Researcher: The target is a GNAT superfamily N-acetyltransferase from Niveibacterium.

Target sequence: MIHDTMNWPGQTPPRRDWELRRLSRNDVDAVAEHWRALPAGLRYNRFGHILPDATLDRFADDLDFSSDLFCGTFSPDGLLVGLAQAAPEWDGAWELSFSVLPGVQRKGLAKRLGERLMRMLAAQGVRRVRLCCLASNQPMTSLARALGFELVRDNVFVRGEIELKSPGLRGLLPGQTTRLRGG

Starting minibinder sequence: MKKEGLRFVGEPVLLSSKEDALKAIEEILDRGYSVDLVVYDPGDDIDDPNIDPIHYTIFFPKA

A model of the two together, with the target as the first chain:
Amino acid sequence: MIHDTMNWPGQTPPRRDWELRRLSRNDVDAVAEHWRALPAGLRYNRFGHILPDATLDRFADDLDFSSDLFCGTFSPDGLLVGLAQAAPEWDGAWELSFSVLPGVQRKGLAKRLGERLMRMLAAQGVRRVRLCCLASNQPMTSLARALGFELVRDNVFVRGEIELKSPGLRGLLPGQTTRLRGG
Amino acid sequence: MKKEGLRFVGEPVLLSSKEDALKAIEEILDRGYSVDLVVYDPGDDIDDPNIDPIHYTIFFPKA
């Protein structure tokens, strides 16, 4: 019997669903693979410059999952295809960043990733989130608007900030946070 | 511990002017972090509307 799925090299991967989850330090290799899979233009959009593979590998190794929050979408093949990150700023706001591999055609993937990240931030008491990207970065400006940001031109960049609604967490004190755990 | 080359701690800091980049570097150094600066220089094609203006990207590790 001939399998009708043999149009591709190798066997069709397992039939698991797409997965959206929080990342931990155990996911460093997946992040490095994700960043290496970005073509030059998307590396430029994410980092402001076209960074080589070796630099991206070092960046992934240097990530601090205890201070920053990460969530990502994995394809059924186990590849990290979308990555969202939130990093704290000195003024108490958190800056969001995103990268999504080309060719991922699932509607709303980046938006769901951003919504999940913002819910995680709200759950830990974060009230202000912002983003900044090159004005030329149309995928990011489109995503930001879909997430509810109003963008303002700032020289070569655009910027936006929004306030998160309280998630109903009681007992969290302003400025008093437990240490974030990356695993 | 990594000690050379570009370092990454979180989000790169993206800045449009040299003055702002130098100010950011001073603040990062004052907090005890190291810092790397990468410059996107459009070169001779600064009048091309498809090419972004000069900008500065700062990478730094957390202490």

Modeller: All the structures and binding effects here are computed, and it would take experiments to confirm them.

Researcher: What happens on changing the binder's glycine 10 to glutamine?

Modeller: The mutant ranks lower than the starting design, which remains the current lead. Neither can be placed reliably on the target, so contacts cannot explain the effect of this loop swap.

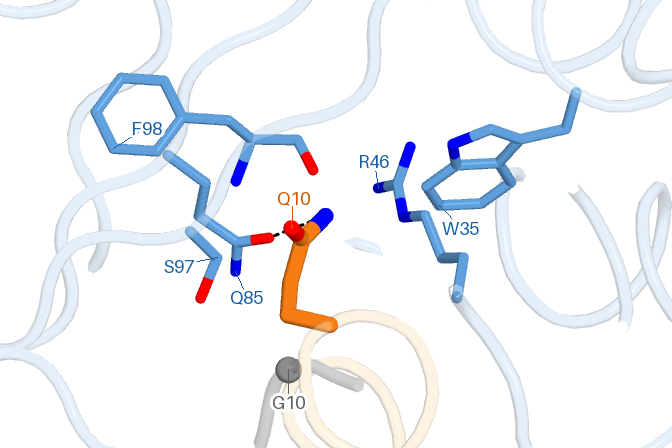
Glycine 10 to glutamine near target Arg46, Gln85 and Ser97, with the old binder overlaid on the new pose, the old side chain gray, the new orange and target residues blue. Dashes in these pictures mark polar contacts in a single prediction; a bond that most other predictions lack is treated as absent in the text.

Researcher: And valine 9 to lysine, next door?

Modeller: It ranks about the same and is not kept. With a positive charge in the loop, the binder's placement is still uncertain.

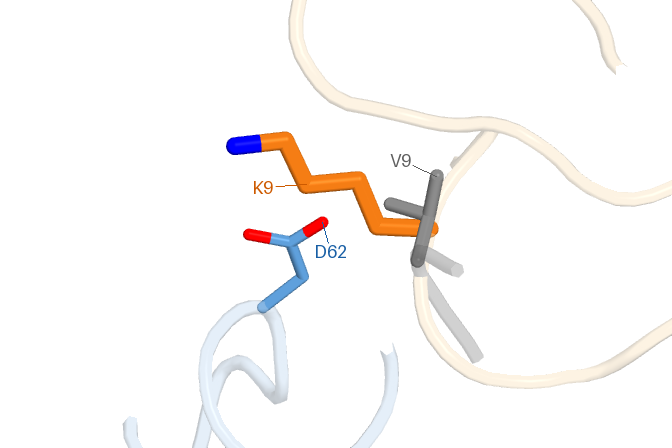
Valine 9 to lysine, shown with target Asp62.

Researcher: What about glutamate 11 to aspartate?

Modeller: That is expected to hurt. It shortens a loop side chain while keeping its negative charge, but there is no dependable pose to interpret.

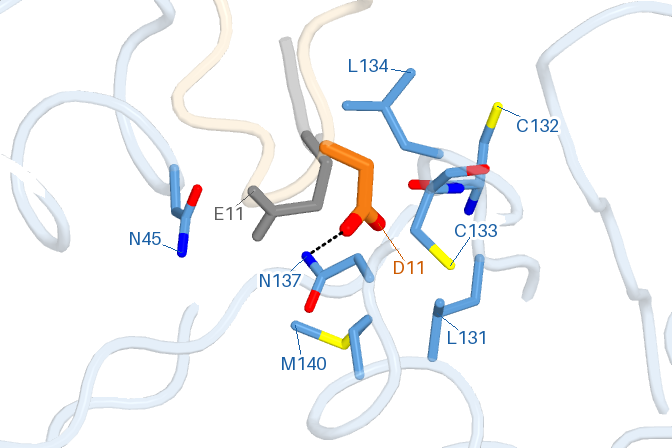
Glutamate 11 to aspartate near target Asn45, Cys132 and Leu134, with the old binder overlaid on the new pose.

Researcher: And glutamate 11 to glutamine?

Modeller: This mutant ranks higher and becomes the current lead. The binder now has a defined pose, in which Gln11 hydrogen-bonds to target Arg46, Ser97 and the backbone of Glu95, and rests against Ala87. Glutamine keeps glutamate's reach but is neutral and can both donate and accept hydrogen bonds, which probably suits this polar site.

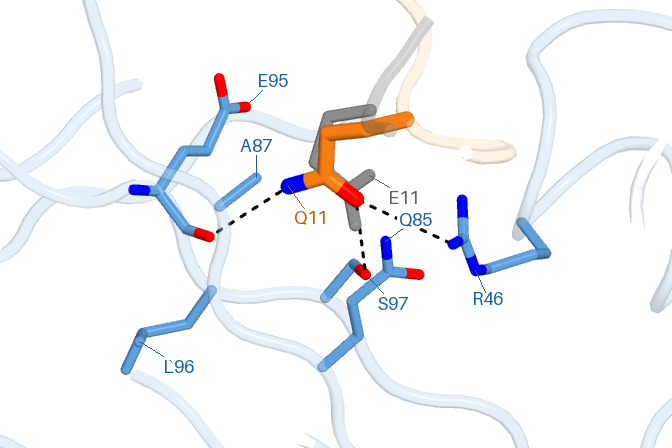
Glutamate 11 to glutamine among target Arg46, Ala87, Glu95 and Ser97.

Researcher: How do isoleucine 28 to alanine, phenylalanine 60 to leucine and proline 61 to phenylalanine fare together?

Modeller: They are predicted to boost binding greatly, and all three carry forward. None of the old residues touched the target consistently. Now, in a shifted pose, Leu60 and Phe61 in the binder's third strand meet target Trp90 and Phe59 respectively, while Ala28 in its helix grazes Trp90. Binder Ser16 also gains a hydrogen bond to target Asp154, though contacts with target Phe47 and Gly48 are lost. The new hydrophobic packing plausibly helps, but this mutant cannot apportion the credit.

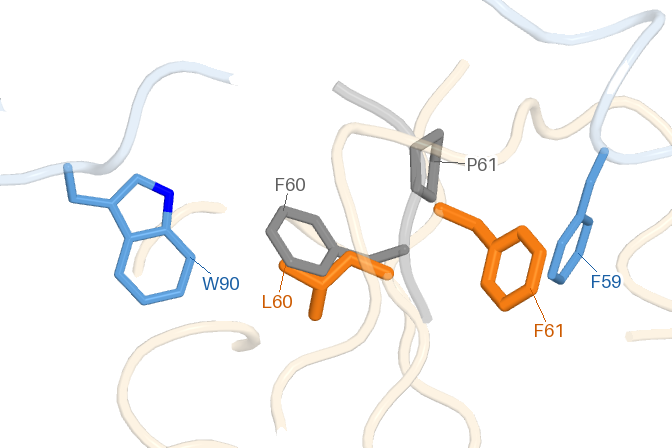
Proline 61 to phenylalanine and phenylalanine 60 to leucine, with target Phe59 and Trp90.

Researcher: What does glutamine 11 to arginine do?

Modeller: It is predicted to diminish binding, so Gln11 stays. Arginine forms salt bridges with target Glu89 and Glu95 but gives up the hydrogen bonds to Arg46, Ser97 and the Glu95 backbone. That network seems worth more here than pairing charges.

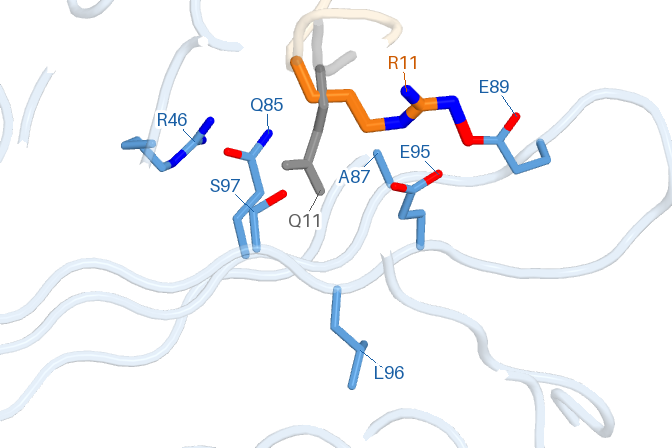
Glutamine 11 to arginine among target Arg46, Glu89, Glu95 and Ser97.

Researcher: Take phenylalanine 8 to histidine, leucine 14 to tryptophan and leucine 15 to methionine.

Modeller: The combination ranks lower than the current lead. In the binder's loop, His8 still meets target Phe59 but loses Asp62. In the first strand, Trp14 touches more of the target than leucine did, while Met15 stays peripheral. Binder Ser16 also loses target Asp154. The extra contact apparently fails to cover the losses, though no single swap can be blamed.

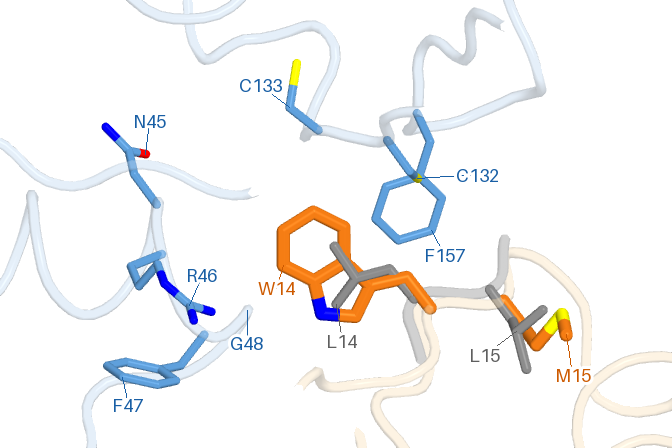
Leucine 14 to tryptophan and leucine 15 to methionine, with target Phe47, Cys132 and Phe157.

Researcher: What about phenylalanine 61 to serine?

Modeller: That mutant is predicted to bind far more weakly. The small polar side chain loses the contact with target Phe59, and binder Arg7 and Ser16 lose hydrogen bonds to target Asp62 and Asp154 respectively. This isolates Phe61 as important, perhaps because its ring steadies the whole pose.

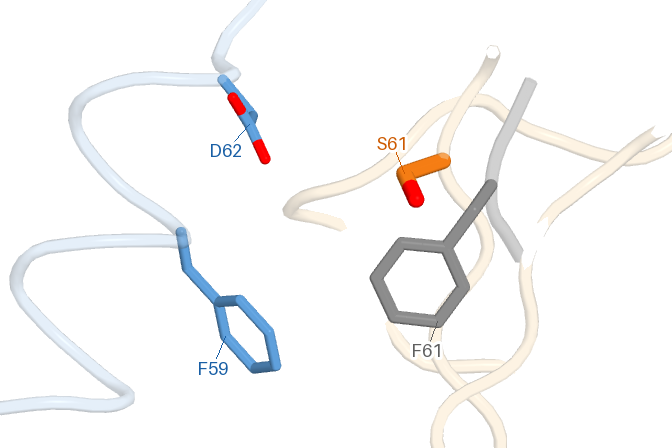
Phenylalanine 61 to serine, with target Phe59 and Asp62.

Researcher: And aspartate 52 to methionine?

Modeller: It is expected to help, and joins the current lead. In this binder loop, aspartate hydrogen-bonded to target Tyr44 and Ser136, whereas methionine lies against Tyr44 and Leu134. Binder Thr57 and Phe59 also gain contacts with target Gly48 and His49 respectively, while binder Tyr40 and His55 lose packing against Tyr44. A flexible nonpolar chain may suit the patch better than a charge that is costly to bury.

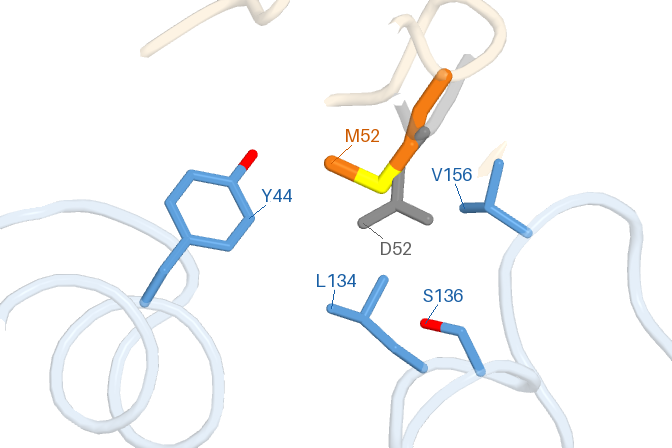
Aspartate 52 to methionine beside target Tyr44, Leu134 and Ser136.

Researcher: How does phenylalanine 61 to tyrosine compare?

Modeller: The ranking is essentially unchanged, and Phe61 stays. Both rings sit against target Phe59, suggesting that the added hydroxyl is tolerated while the aromatic contact survives.

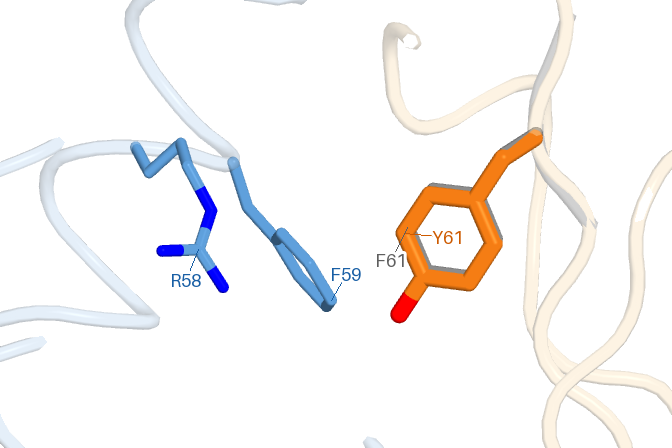
Phenylalanine 61 to tyrosine, with target Arg58 and Phe59.

Researcher: What of alanine 28 to leucine, tyrosine 33 to leucine and histidine 55 to leucine?

Modeller: Together they are expected to hurt. Binder positions 28 and 33 lose touch with target Trp90. In the third strand, Leu55 makes nonpolar contacts but cannot reproduce histidine's hydrogen bond to target Tyr44. Backbone hydrogen bonds from binder Phe8 and Leu14 also disappear. Any of these losses could contribute.

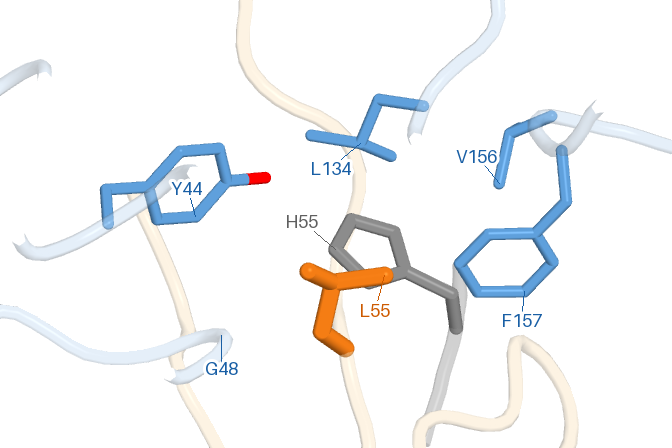
Histidine 55 to leucine among target Tyr44, Leu134 and Phe157.

Researcher: And phenylalanine 8 to valine, tyrosine 33 to glutamine and phenylalanine 59 to leucine?

Modeller: This mutant ranks far lower. Val8 loses target Phe59 and Asp62, Gln33 loses Trp90, and the binder's Leu59 keeps the target's Phe59 but no longer reaches His49 or Leu51. The pose shifts too. Removing three aromatic rings probably strips away too much packing, although their separate effects are unresolved.

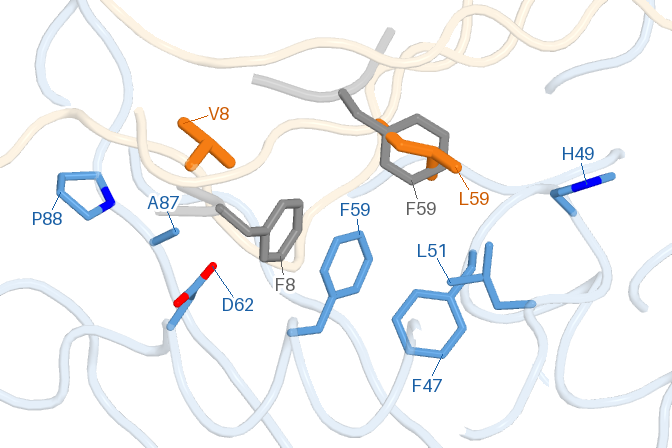
Phenylalanine 59 to leucine and phenylalanine 8 to valine, with target His49, Leu51, Phe59 and Asp62.

Researcher: What about phenylalanine 8 to aspartate alone?

Modeller: It is predicted to diminish binding sharply. Phe8 lay against target Phe59 and Asp62, and its backbone hydrogen-bonded to the latter. With aspartate, the binder has no reliable placement. Losing the ring and bringing a negative charge toward Asp62 are both plausible causes.

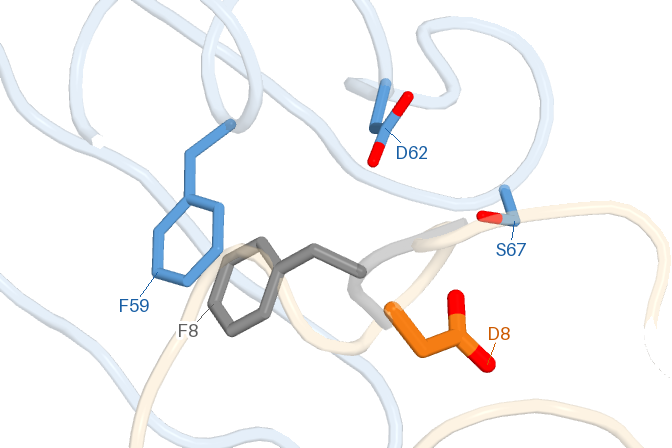
Phenylalanine 8 to aspartate, overlaid on the earlier pose beside target Phe59 and Asp62.

Researcher: And tyrosine 40 to alanine, in the second strand?

Modeller: That ranks lower. Either side chain only brushes target Tyr44, so direct contacts explain little. Binder Met52 does lose target Leu134, hinting that Tyr40 helps position nearby binder residues.

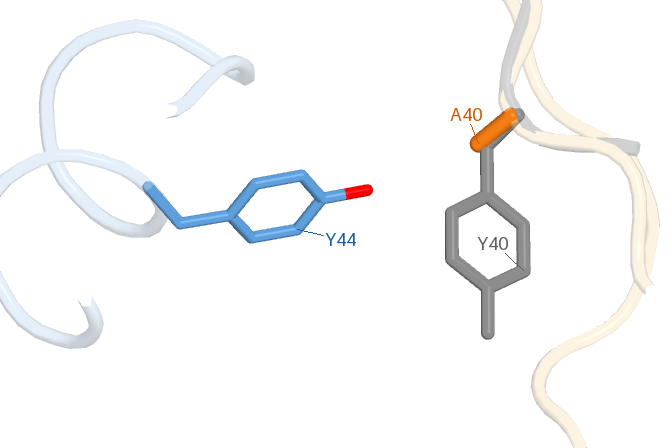
Tyrosine 40 to alanine, shown with target Tyr44.

Researcher: Consider lysine 3 to methionine, phenylalanine 8 to isoleucine and valine 38 to phenylalanine.

Modeller: The mutant is predicted to bind much more weakly, and its pose becomes uncertain. Binder Lys3 had no lasting contact, but Phe8 met target Phe59 and Asp62, and Val38, in the second strand, met target His49. The missing ring at 8 or crowding at 38 could be responsible.

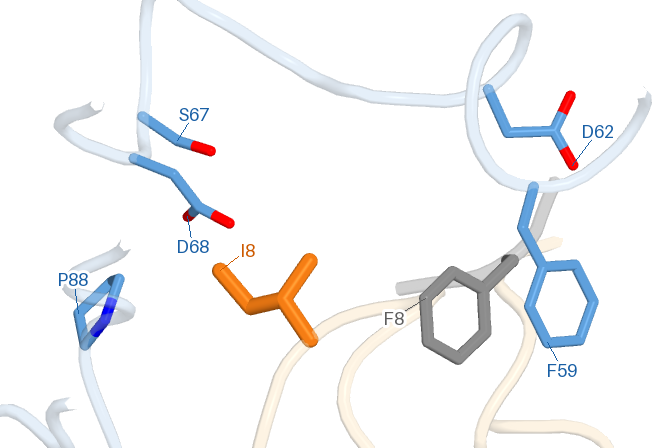
Phenylalanine 8 to isoleucine, overlaid on the earlier pose near target Phe59 and Asp62.

Researcher: What does leucine 14 to methionine do?

Modeller: It ranks about level with the current lead, which keeps Leu14. Methionine trades target Cys132 for Phe47 and Gly48, retaining Phe157 and the backbone hydrogen bond to Arg159. Either nonpolar chain seems adequate.

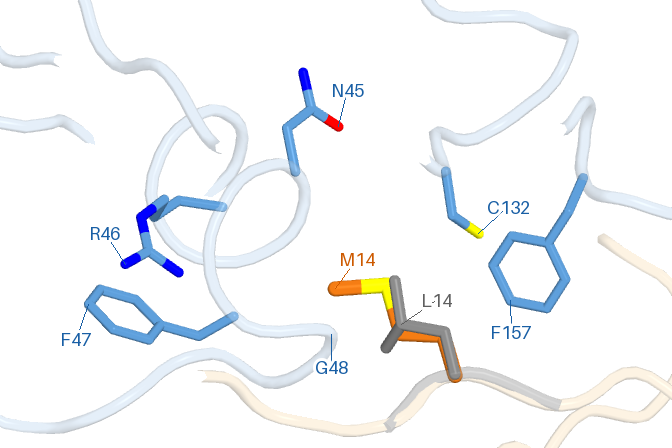
Leucine 14 to methionine among target Phe47, Gly48, Cys132 and Phe157.

Researcher: How about arginine 7 to glutamate, leucine 15 to arginine and glutamate 27 to aspartate?

Modeller: They are expected to hurt considerably. Glu7 sits near target Asp64 and Arg15 near target Arg159, pairing like charges in both places. The shorter Asp27 in the helix only skims target Trp90, which binder Leu60 also loses. Repulsion and poorer packing may both contribute.

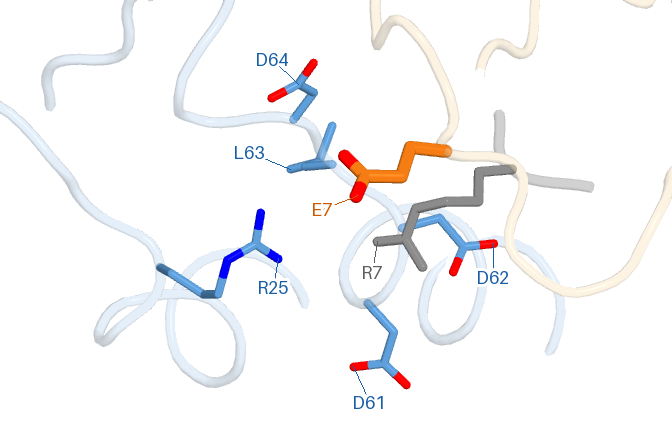
Arginine 7 to glutamate, with target Asp62 and Asp64.

Researcher: And histidine 55 to isoleucine?

Modeller: It ranks far lower. Histidine hydrogen-bonded to target Tyr44 and lay against Val156 and Phe157. Isoleucine touches Tyr44, Gly48, Leu134 and Phe157 but cannot make that bond. Farther away, binder Phe8 and Gln11 lose hydrogen bonds to target Asp62 and Glu95 respectively. As the mutant containing Leu55 also suggests, nonpolar packing seems a poor substitute for this polar ring.

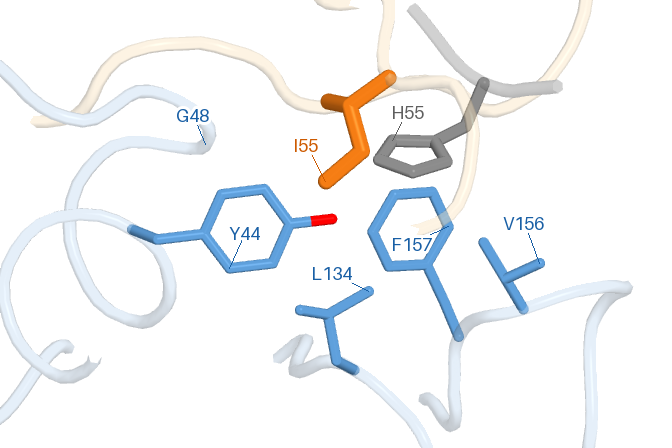
Histidine 55 to isoleucine among target Tyr44, Val156 and Phe157.

Researcher: Which design ranks highest overall?

Modeller: The one carrying Gln11, Ala28, Met52, Leu60 and Phe61. It ranks far higher than the start, and its interface is confidently predicted.

Its sequence: MKKEGLRFVGQPVLLSSKEDALKAIEEALDRGYSVDLVVYDPGDDIDDPNIMPIHYTIFLFKA

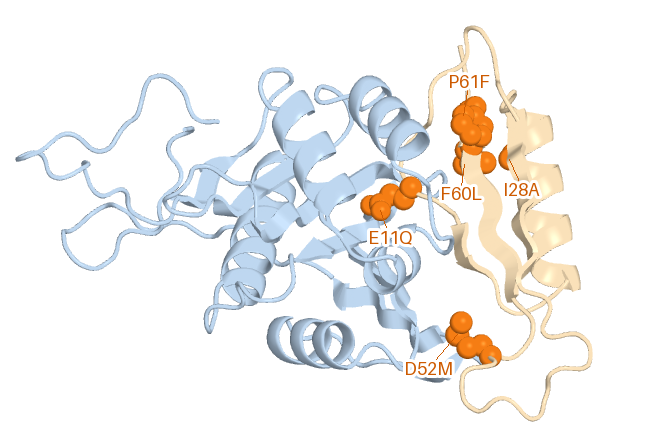
The whole final complex, with the target pale blue, the binder pale orange and side chains that differ from the start as orange spheres.

Researcher: What does this target want from a binder?

Modeller: The predictions favor aromatic rings around target Phe59: phenylalanine at binder position 8, phenylalanine or tyrosine at 61, and probably phenylalanine at 59. They also favor specific hydrogen bonds, from a neutral glutamine at 11 to target Arg46, Ser97 and Glu95, and from histidine at 55 to target Tyr44.

Nonpolar chains suit two other sites, with methionine at 52 against target Tyr44 and Leu134, and leucine or methionine at 14 against target Phe157. Binder Glu27, Arg31, Tyr33 and Leu60 surround target Trp90, though their individual worth is unresolved.

The predictions argue against a charge at 11, removing the ring at 8 or 61, an aliphatic residue at 55 and trimming Tyr40 to alanine. More tentatively, they discourage like charges near target Asp64 and Arg159.